# A nanobody against Excinuclease ABC, C subunit-like

The target is Excinuclease ABC, C subunit-like, from Caulobacteraceae, possibly a single domain of it.

Target sequence: MAFYTYTLASRRNGTLYTGSTDDLIARVSQHKAKTFQGFTAQYGVDQLVWFEVHDSRDGAFRRERQIKKWKRRWKVQMIEENNPDWRDLYDEVRLGDLKDASDWVPACAGMSGVKNDG

Starting nanobody, numbered sequentially along the chain: QVQLVESGGGLVQPGGSLRLSCAASGFAFIFAGMTWVRQAPGKGPEWIAVIFMGGRINRTDSTKGRFTISRDNAKNTLYLQMTSLKPEDTALYYCAKYIFGTEDPPYRGPGTQVTVSS

Computed backbone of the complex, before any changes:
């Protein structure tokens, strides 16, 4: 069973939120649902810009607490090393099977290079 | 559960070549940064290279361009192509899932031995 530490952003270099979960898709869907219910012109913190898989709930939770203590520049560096364009990974993750990566469709045709102003 | 299994090591003469493979399962390989590390007898671990989501690479200067990291996302497999091998390259080589902000990533394979000797 897989556990996740994740970071959401409101936009490129925007407001960040870090959490942990045993169901990444459901948790990010909840954040996006709150944004929609709140105000259609508002930008919430609901774009999945980074995540990390763990083999235990405690591991994911300890990683979340560690990340929450970092200075912002370290959080930004973590995001940008693997996701320099701050792509919202939600649709790619949702369309794939996180438990069996061999069935995933490569994301090379995604919206790479598009600014995400919201 | 995250699993990583290396193969392709062995005994090789100086000047020879080897291609190491790392089979990955239990996580979404295409979204992960992946790295190669080696550890020689009596020495600490030495980072060799990392390949990020989308194919961007950083590598150590110590191998002087003789080693090339690559990935095949369709096969969930990481590679290290080694050329012009020298006795000082003798080490246990292992792959790991890249984890920002840690020197000792918890998700690594058991390694494959590379021995360069006449």
């Amino acid at each position: 069973m897989a556990f996740y530490t994740y970071t959401l952003a409101s936009r490129r270099n925007g407001t960040l939120y870090t959490g942990s979960t045993d169901d990444l898709i459901a948790r990010v869907s909840q954040h996006k649902a709150k944004t929609f219910q709140g105000f259609t012109a508002q930008y919430g913190v609901d774009q999945l810009v980074w995540f990390e898989v763990h083999d235990s709930r405690d591991g994911a939770f300890r990683r979340e607490r560690q990340i929450k203590k970092w200075k912002r520049r370290w959080k930004v560096q973590m995001i940008e090393e693997n996701n320099p364009d701050w792509r919202d990974l939600y649709d790619e993750v949702r369309l794939g099977d996180l438990k069996d990566a061999s069935d995933w469709v490569p994301a090379c045709a995604g919206m790479s290079g598009v600014k995400n102003d919201g | 559960q995250v699993q990583l299994v290396e193969s392709g090591g062995g005994l090789v003469q100086p000047g020879g070549s080897l291609r190491l493979s790392c089979a990955a399962s239990g996580f979404a390989f295409i979204f992960a940064g992946m790295t190669w590390v080696r550890q020689a007898p009596g020495k600490g671990p030495e980072w060799i290279a990392v390949i990020f989501m989308g194919g961007r690479i950083n590598r150590t200067d110590s191998t002087k361009g003789r080693f090339t990291i690559s990935r095949d996302n369709a096969k969930n497999t990481l590679y290290l192509q080694m050329t012009s091998l020298k006795p000082e390259d003798t080490a246990l080589y292992y792959c790991a899932k890249y984890i920002f902000g840690t020197e000792d990533p918890p998700y690594r394979g058991p390694g494959t031995q590379v021995t360069v000797s006449s």

All structures here, and all verdicts on whether a change helps or harms binding, are computed rather than measured.

## CDR1 and the target's nonpolar patch

What happens when A28F puts an aromatic ring into the binder's CDR1?

Result: The candidate ranks higher than the start and becomes the working design. Alanine has no steady partner, whereas phenylalanine rests against target Y4, F51, V93 and D97. The pose shifts and binder Y107 loses its hydrogen bond to target H54, but covering this largely nonpolar patch probably outweighs that loss.

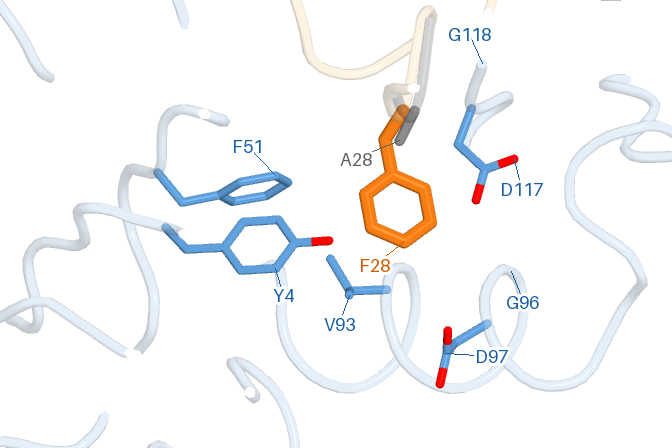
A28F, with the old side chain in gray, the new one in orange, and target residues including Y4, F51, V93 and D97 in blue. Here and below, any dashes link polar atoms that lie close in one sampled model; only those that persist from model to model count as bonds in the text.

## CDR3 and the surface around target E81

How does Y98F, which removes a hydroxyl from CDR3, fare?

Result: It scores far below the working design, so tyrosine stays. Y98 lies against target E81 and hydrogen-bonds to it, while F98 holds no steady contact in a shifted pose. The hydroxyl likely anchors the ring beside the acidic side chain.

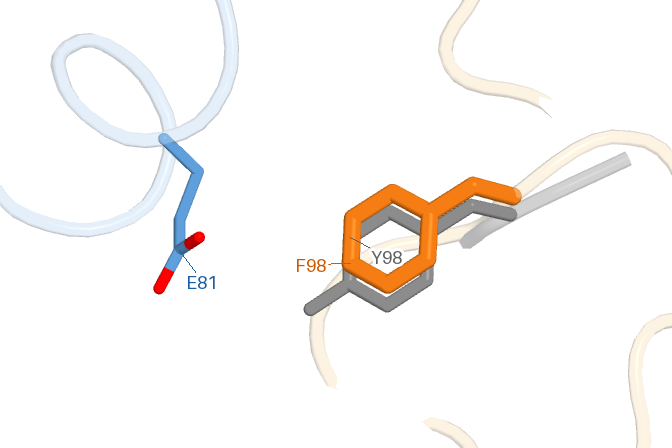
Y98F beside target E81.

What about proline further along the loop, as F100P?

Result: The calculation strongly disfavors it, and F100 is kept. The phenylalanine sits among target W70, Q77, M78 and E81, and its backbone hydrogen-bonds to target R63. With proline, no reliable binding arrangement is predicted. Proline lacks both the aromatic ring and a backbone NH, and it constrains the loop; any of these could matter.

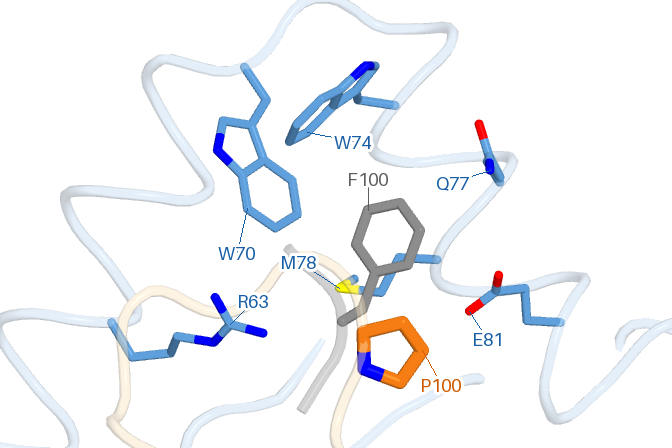
F100P, laid onto the earlier pose, near target R63, W70, Q77 and M78.

Suppose CDR3 takes two nonaromatic, hydrophobic side chains, through F100M and Y107I. What follows?

Result: This candidate ranks far lower and is dropped. It cannot be placed on the target with confidence. Besides replacing the F100 ring, it removes Y107, which lies against target H54 and D55 and hydrogen-bonds to the D55 backbone. Either change could be responsible.

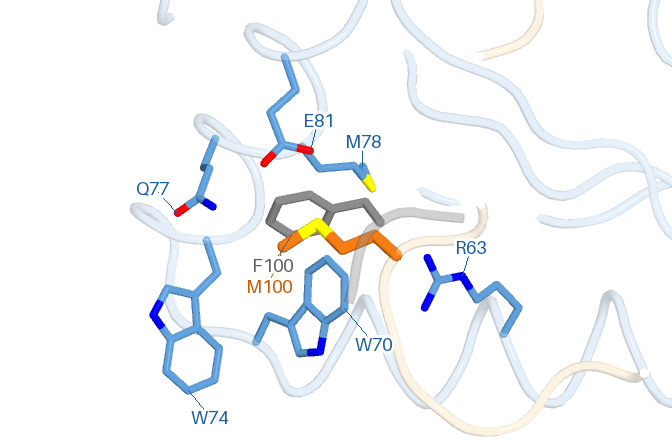
F100M with target R63, W70, Q77 and M78.

## The three loops around target F51, M78 and N82

Where do the polar changes M53N in CDR2 and F100K in CDR3 leave the binder?

Result: They leave it far below the working design, and neither is kept. Binder M53 touches target N82, N83 and L89, with a backbone hydrogen bond to N82; the candidate has no dependable pose. Both changes give up nonpolar surface, and lysine may be costly to bury near target W70 and M78.

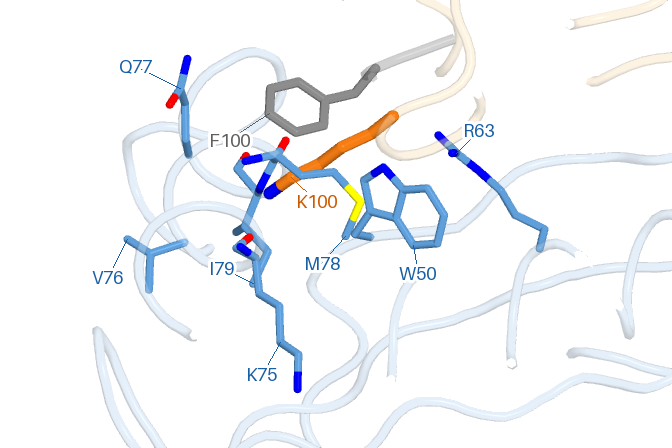
F100K, laid onto the earlier pose, near target R63, Q77 and M78.

What if F28Y adds a hydroxyl in CDR1 while M53G removes a side chain in CDR2?

Result: The pair is heavily disfavored and set aside. No trustworthy complex emerges. The hydroxyl might fit poorly near target F51 and V93, and glycine cannot cover target L89 as methionine does, but the effects cannot be separated.

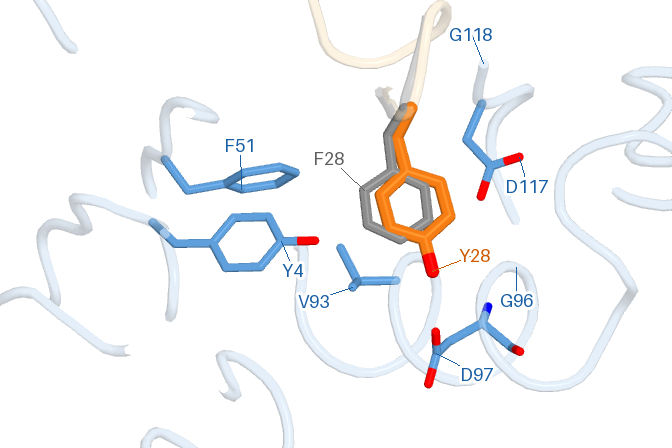
F28Y, laid onto the earlier pose, near target Y4, F51, V93 and D97.

How does leucine compare with phenylalanine in the CDR1 change F31L?

Result: Leucine ranks lower, so F31 remains. Both residues touch target F51, L89 and E92 and make a backbone hydrogen bond to target N82, but leucine misses target V93. As the pose shifts, binder G33 gains a backbone hydrogen bond to target N82, binder V2 loses one to target D55, and binder Y107 leaves target H54. The larger ring seems to fill this site better.

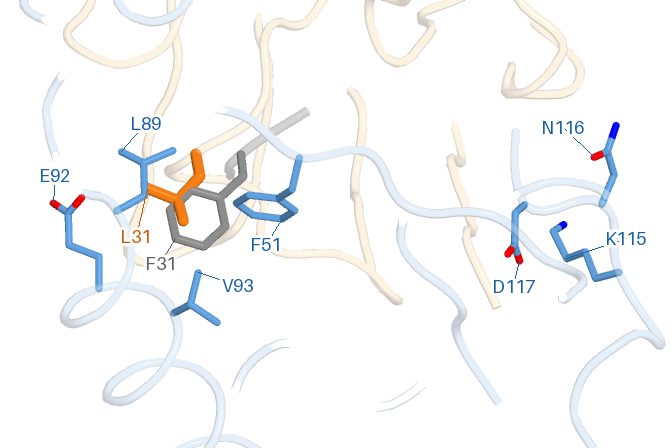
F31L against target F51, L89, E92 and V93.

And the same exchange in CDR3, F100L?

Result: It scores far below the working design and is discarded. The contacts of F100 with target W70, Q77, M78 and E81 give way to an uncertain placement. Since leucine is hydrophobic and keeps the backbone NH, this single change suggests that the ring's size or flat shape matters.

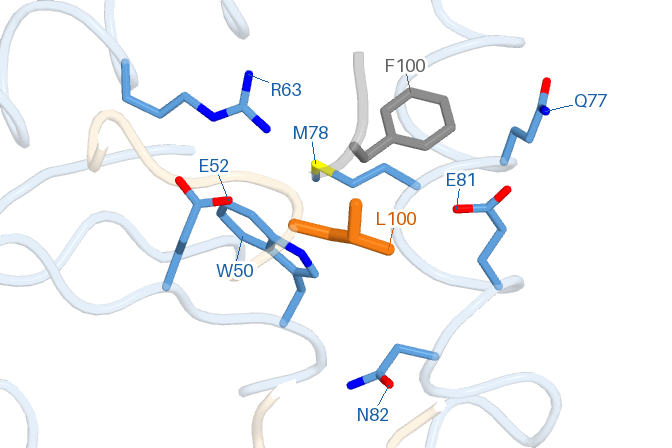
F100L, laid onto the earlier pose, near target R63, Q77, M78 and E81.

What comes of small polar residues at both sites, F31N and F100S?

Result: The calculation strongly disfavors the combination, and both rings stay. There is no credible pose to inspect. Presumably asparagine and serine are poor substitutes against target F51, L89, W70 and M78, though each one's share is unknown.

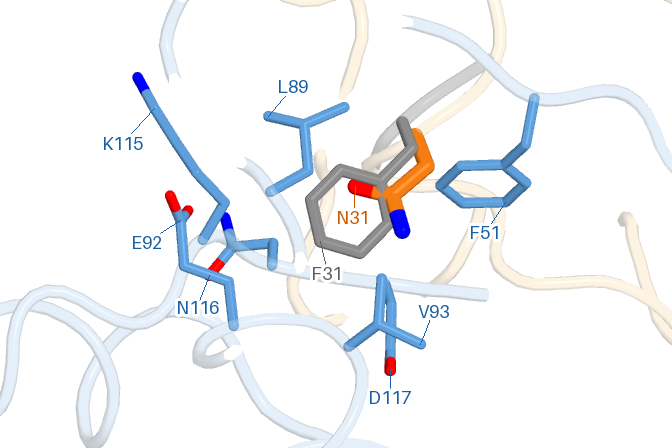
F31N, laid onto the earlier pose, near target F51, L89, E92 and V93.

## Target E52 to D55 and the helix at N82

How does CDR3 respond to I99Y together with Y107N?

Result: The candidate scores above the working design and replaces it, carrying both changes. Y99 keeps the contact that isoleucine makes with target E52 and adds a hydrogen bond to the backbone of target V53. In the shifted pose, N107 hydrogen-bonds to target D55 but gives up the tyrosine's packing against target H54 and D55. The new bond to the strand may explain the gain, but neither change is isolated.

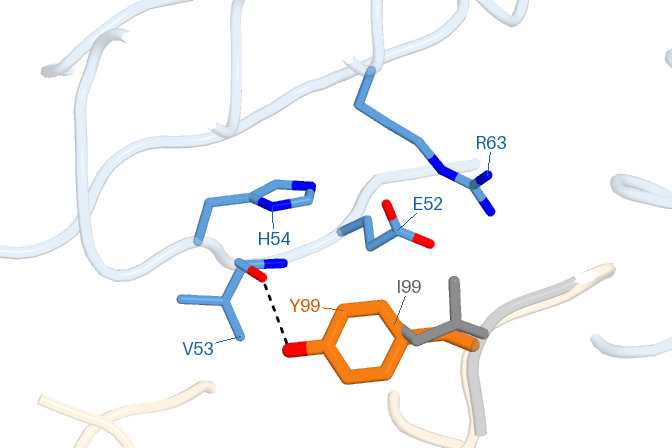
I99Y beside target E52, V53, H54 and R63.

What happens if M53A shortens the CDR2 methionine while Y99I restores isoleucine?

Result: The ranking falls sharply, and the working design stands. The binder adopts a different pose. A53 only grazes target E52 and R63, in place of the methionine's contacts with target N82, N83 and L89, and residue 99 moves from the strand to target P84. Because isoleucine is compatible with the earlier pose, losing methionine is the likelier cause, though this is unproven.

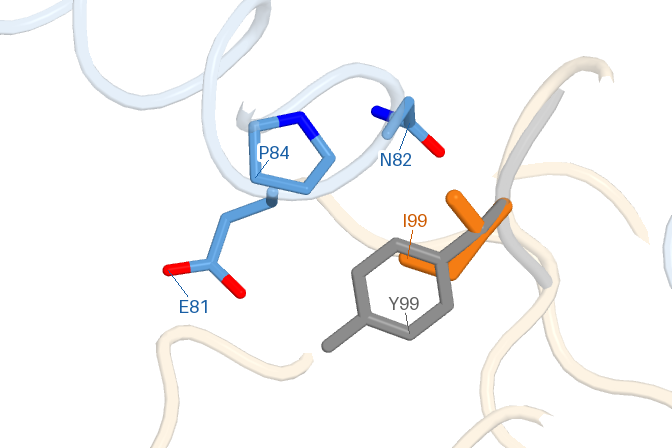
Y99I, with the old binder laid onto the new pose, near target E81, N82 and P84.

What does a positive charge in CDR2, from F52R, do?

Result: This candidate ranks much lower and is not kept. Binder F52 leans on target E81 and N82, whereas the arginine version finds no convincing pose. A nearby glutamate does not guarantee a salt bridge, and the flat ring may simply fit this helix surface better.

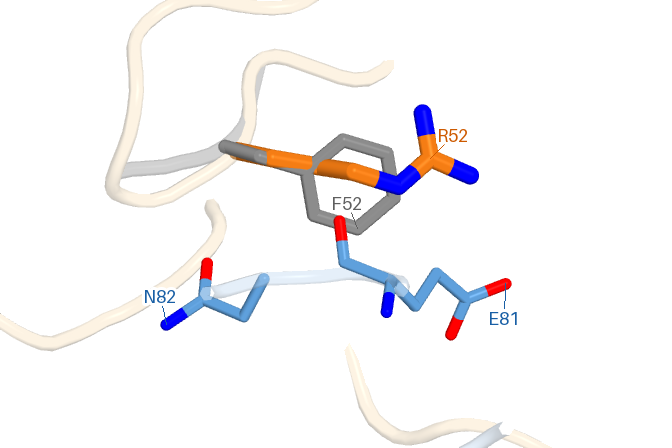
F52R, laid onto the earlier pose, beside target E81 and N82.

## CDR1, CDR3 and the target's acidic residues

How is G26S, a small addition to CDR1, judged?

Result: It is disfavored, so glycine stays. G26 only brushes target V53, and serine has no steady contact. The pose shifts: binder Q1 and V2 lose interactions with target D55, and binder F27 leaves target V53. New contacts from binder F28, M53 and R56 to target V53, F51 and N82, respectively, apparently do not compensate. Glycine may permit a backbone shape that serine resists.

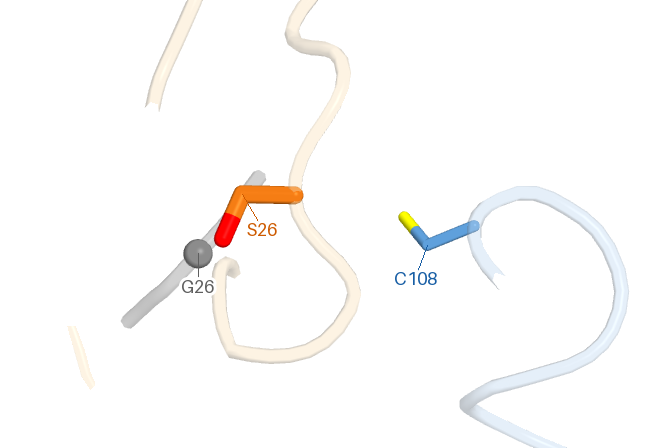
G26S with target C108.

What if the neighboring CDR3 changes Y99L and F100Y are made together?

Result: They score far below the working design, and both are dropped. The model cannot settle on a complex. Leucine cannot make the side-chain hydrogen bond to target V53, and the added hydroxyl at 100 may crowd the site by target W70 and M78. Either could account for the fall.

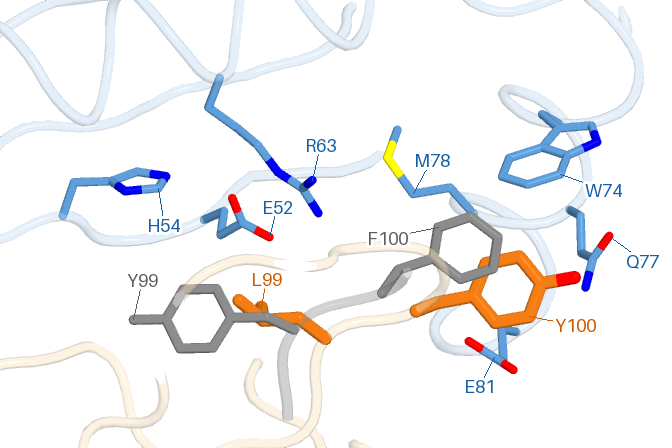
Y99L and F100Y, laid onto the earlier pose, near target E52, H54, R63, Q77 and M78.

Where does a candidate with I30R in CDR1 and N107Y in CDR3 rank?

Result: It ranks far higher and becomes the working design. I30 has no steady partner, while R30 forms a salt bridge with target E92. Y107 trades the asparagine's hydrogen bond for one to the target D55 backbone and again lies against target H54 and D55. Binder Y99 now touches target H54, and binder V2 takes over from Q1 in packing against target D55. Charge pairing and restored packing plausibly both contribute.

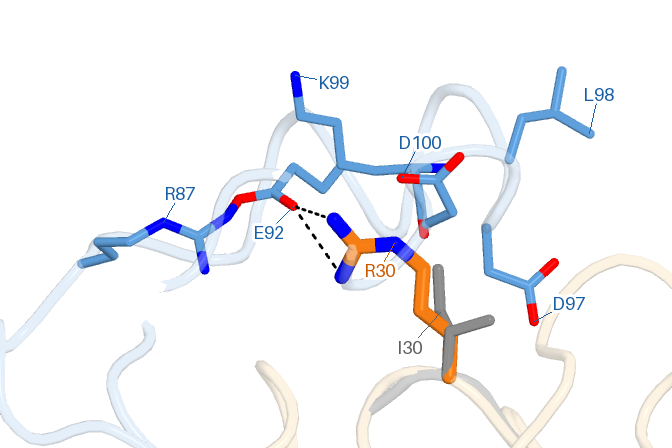
I30R, with the old binder laid onto the new pose, near target R87, E92 and D97.

What is the effect of two aspartates, N58D in CDR2 and Y107D in CDR3?

Result: The calculation disfavors them, and neither is carried forward. Binder position 58 has no steady contact before or after. In a shifted pose, D107 replaces the tyrosine's packing and hydrogen bond with a negative charge close to target D55. Repulsion is a reasonable explanation, although N58D may also play a part.

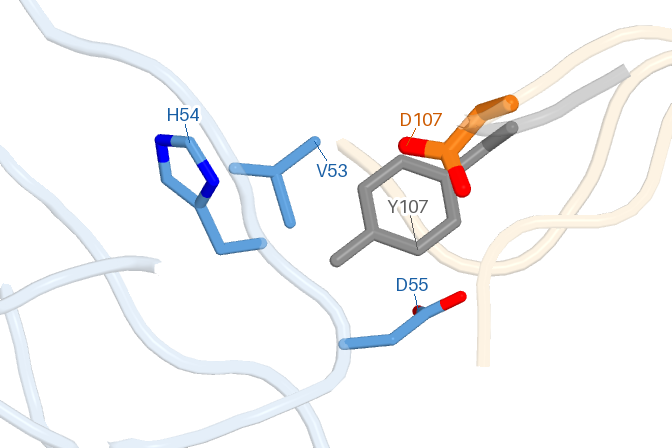
Y107D near target V53, H54 and D55.

## The whole interface

The best design overall carries A28F, I30R and I99Y. It ranks far above the start, and its interface is predicted with confidence.

Final sequence: QVQLVESGGGLVQPGGSLRLSCAASGFFFRFAGMTWVRQAPGKGPEWIAVIFMGGRINRTDSTKGRFTISRDNAKNTLYLQMTSLKPEDTALYYCAKYYFGTEDPPYRGPGTQVTVSS

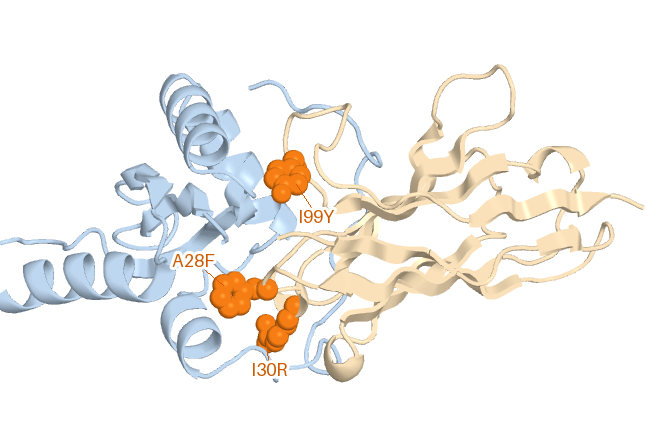
The final complex, with the target in pale blue, the binder in pale orange and side chains that differ from the start as orange spheres.

The predictions favor phenylalanines at binder positions 28 and 31 over the target's F51 and V93 patch, at 52 against target E81 and N82, and at 100 beside target W70 and M78. They also favor tyrosine at 98, with its hydrogen bond to target E81. Paired changes give less direct support for methionine at 53, tyrosines at 99 and 107 along target E52 to D55, and arginine at 30 opposite target E92.

They argue against replacing binder F100, since every candidate that does so ranks far lower. They also disfavor removing the hydroxyl at 98, shrinking the side chain at 31, putting arginine at 52 or serine at 26, and probably placing an acid at 107, next to target D55.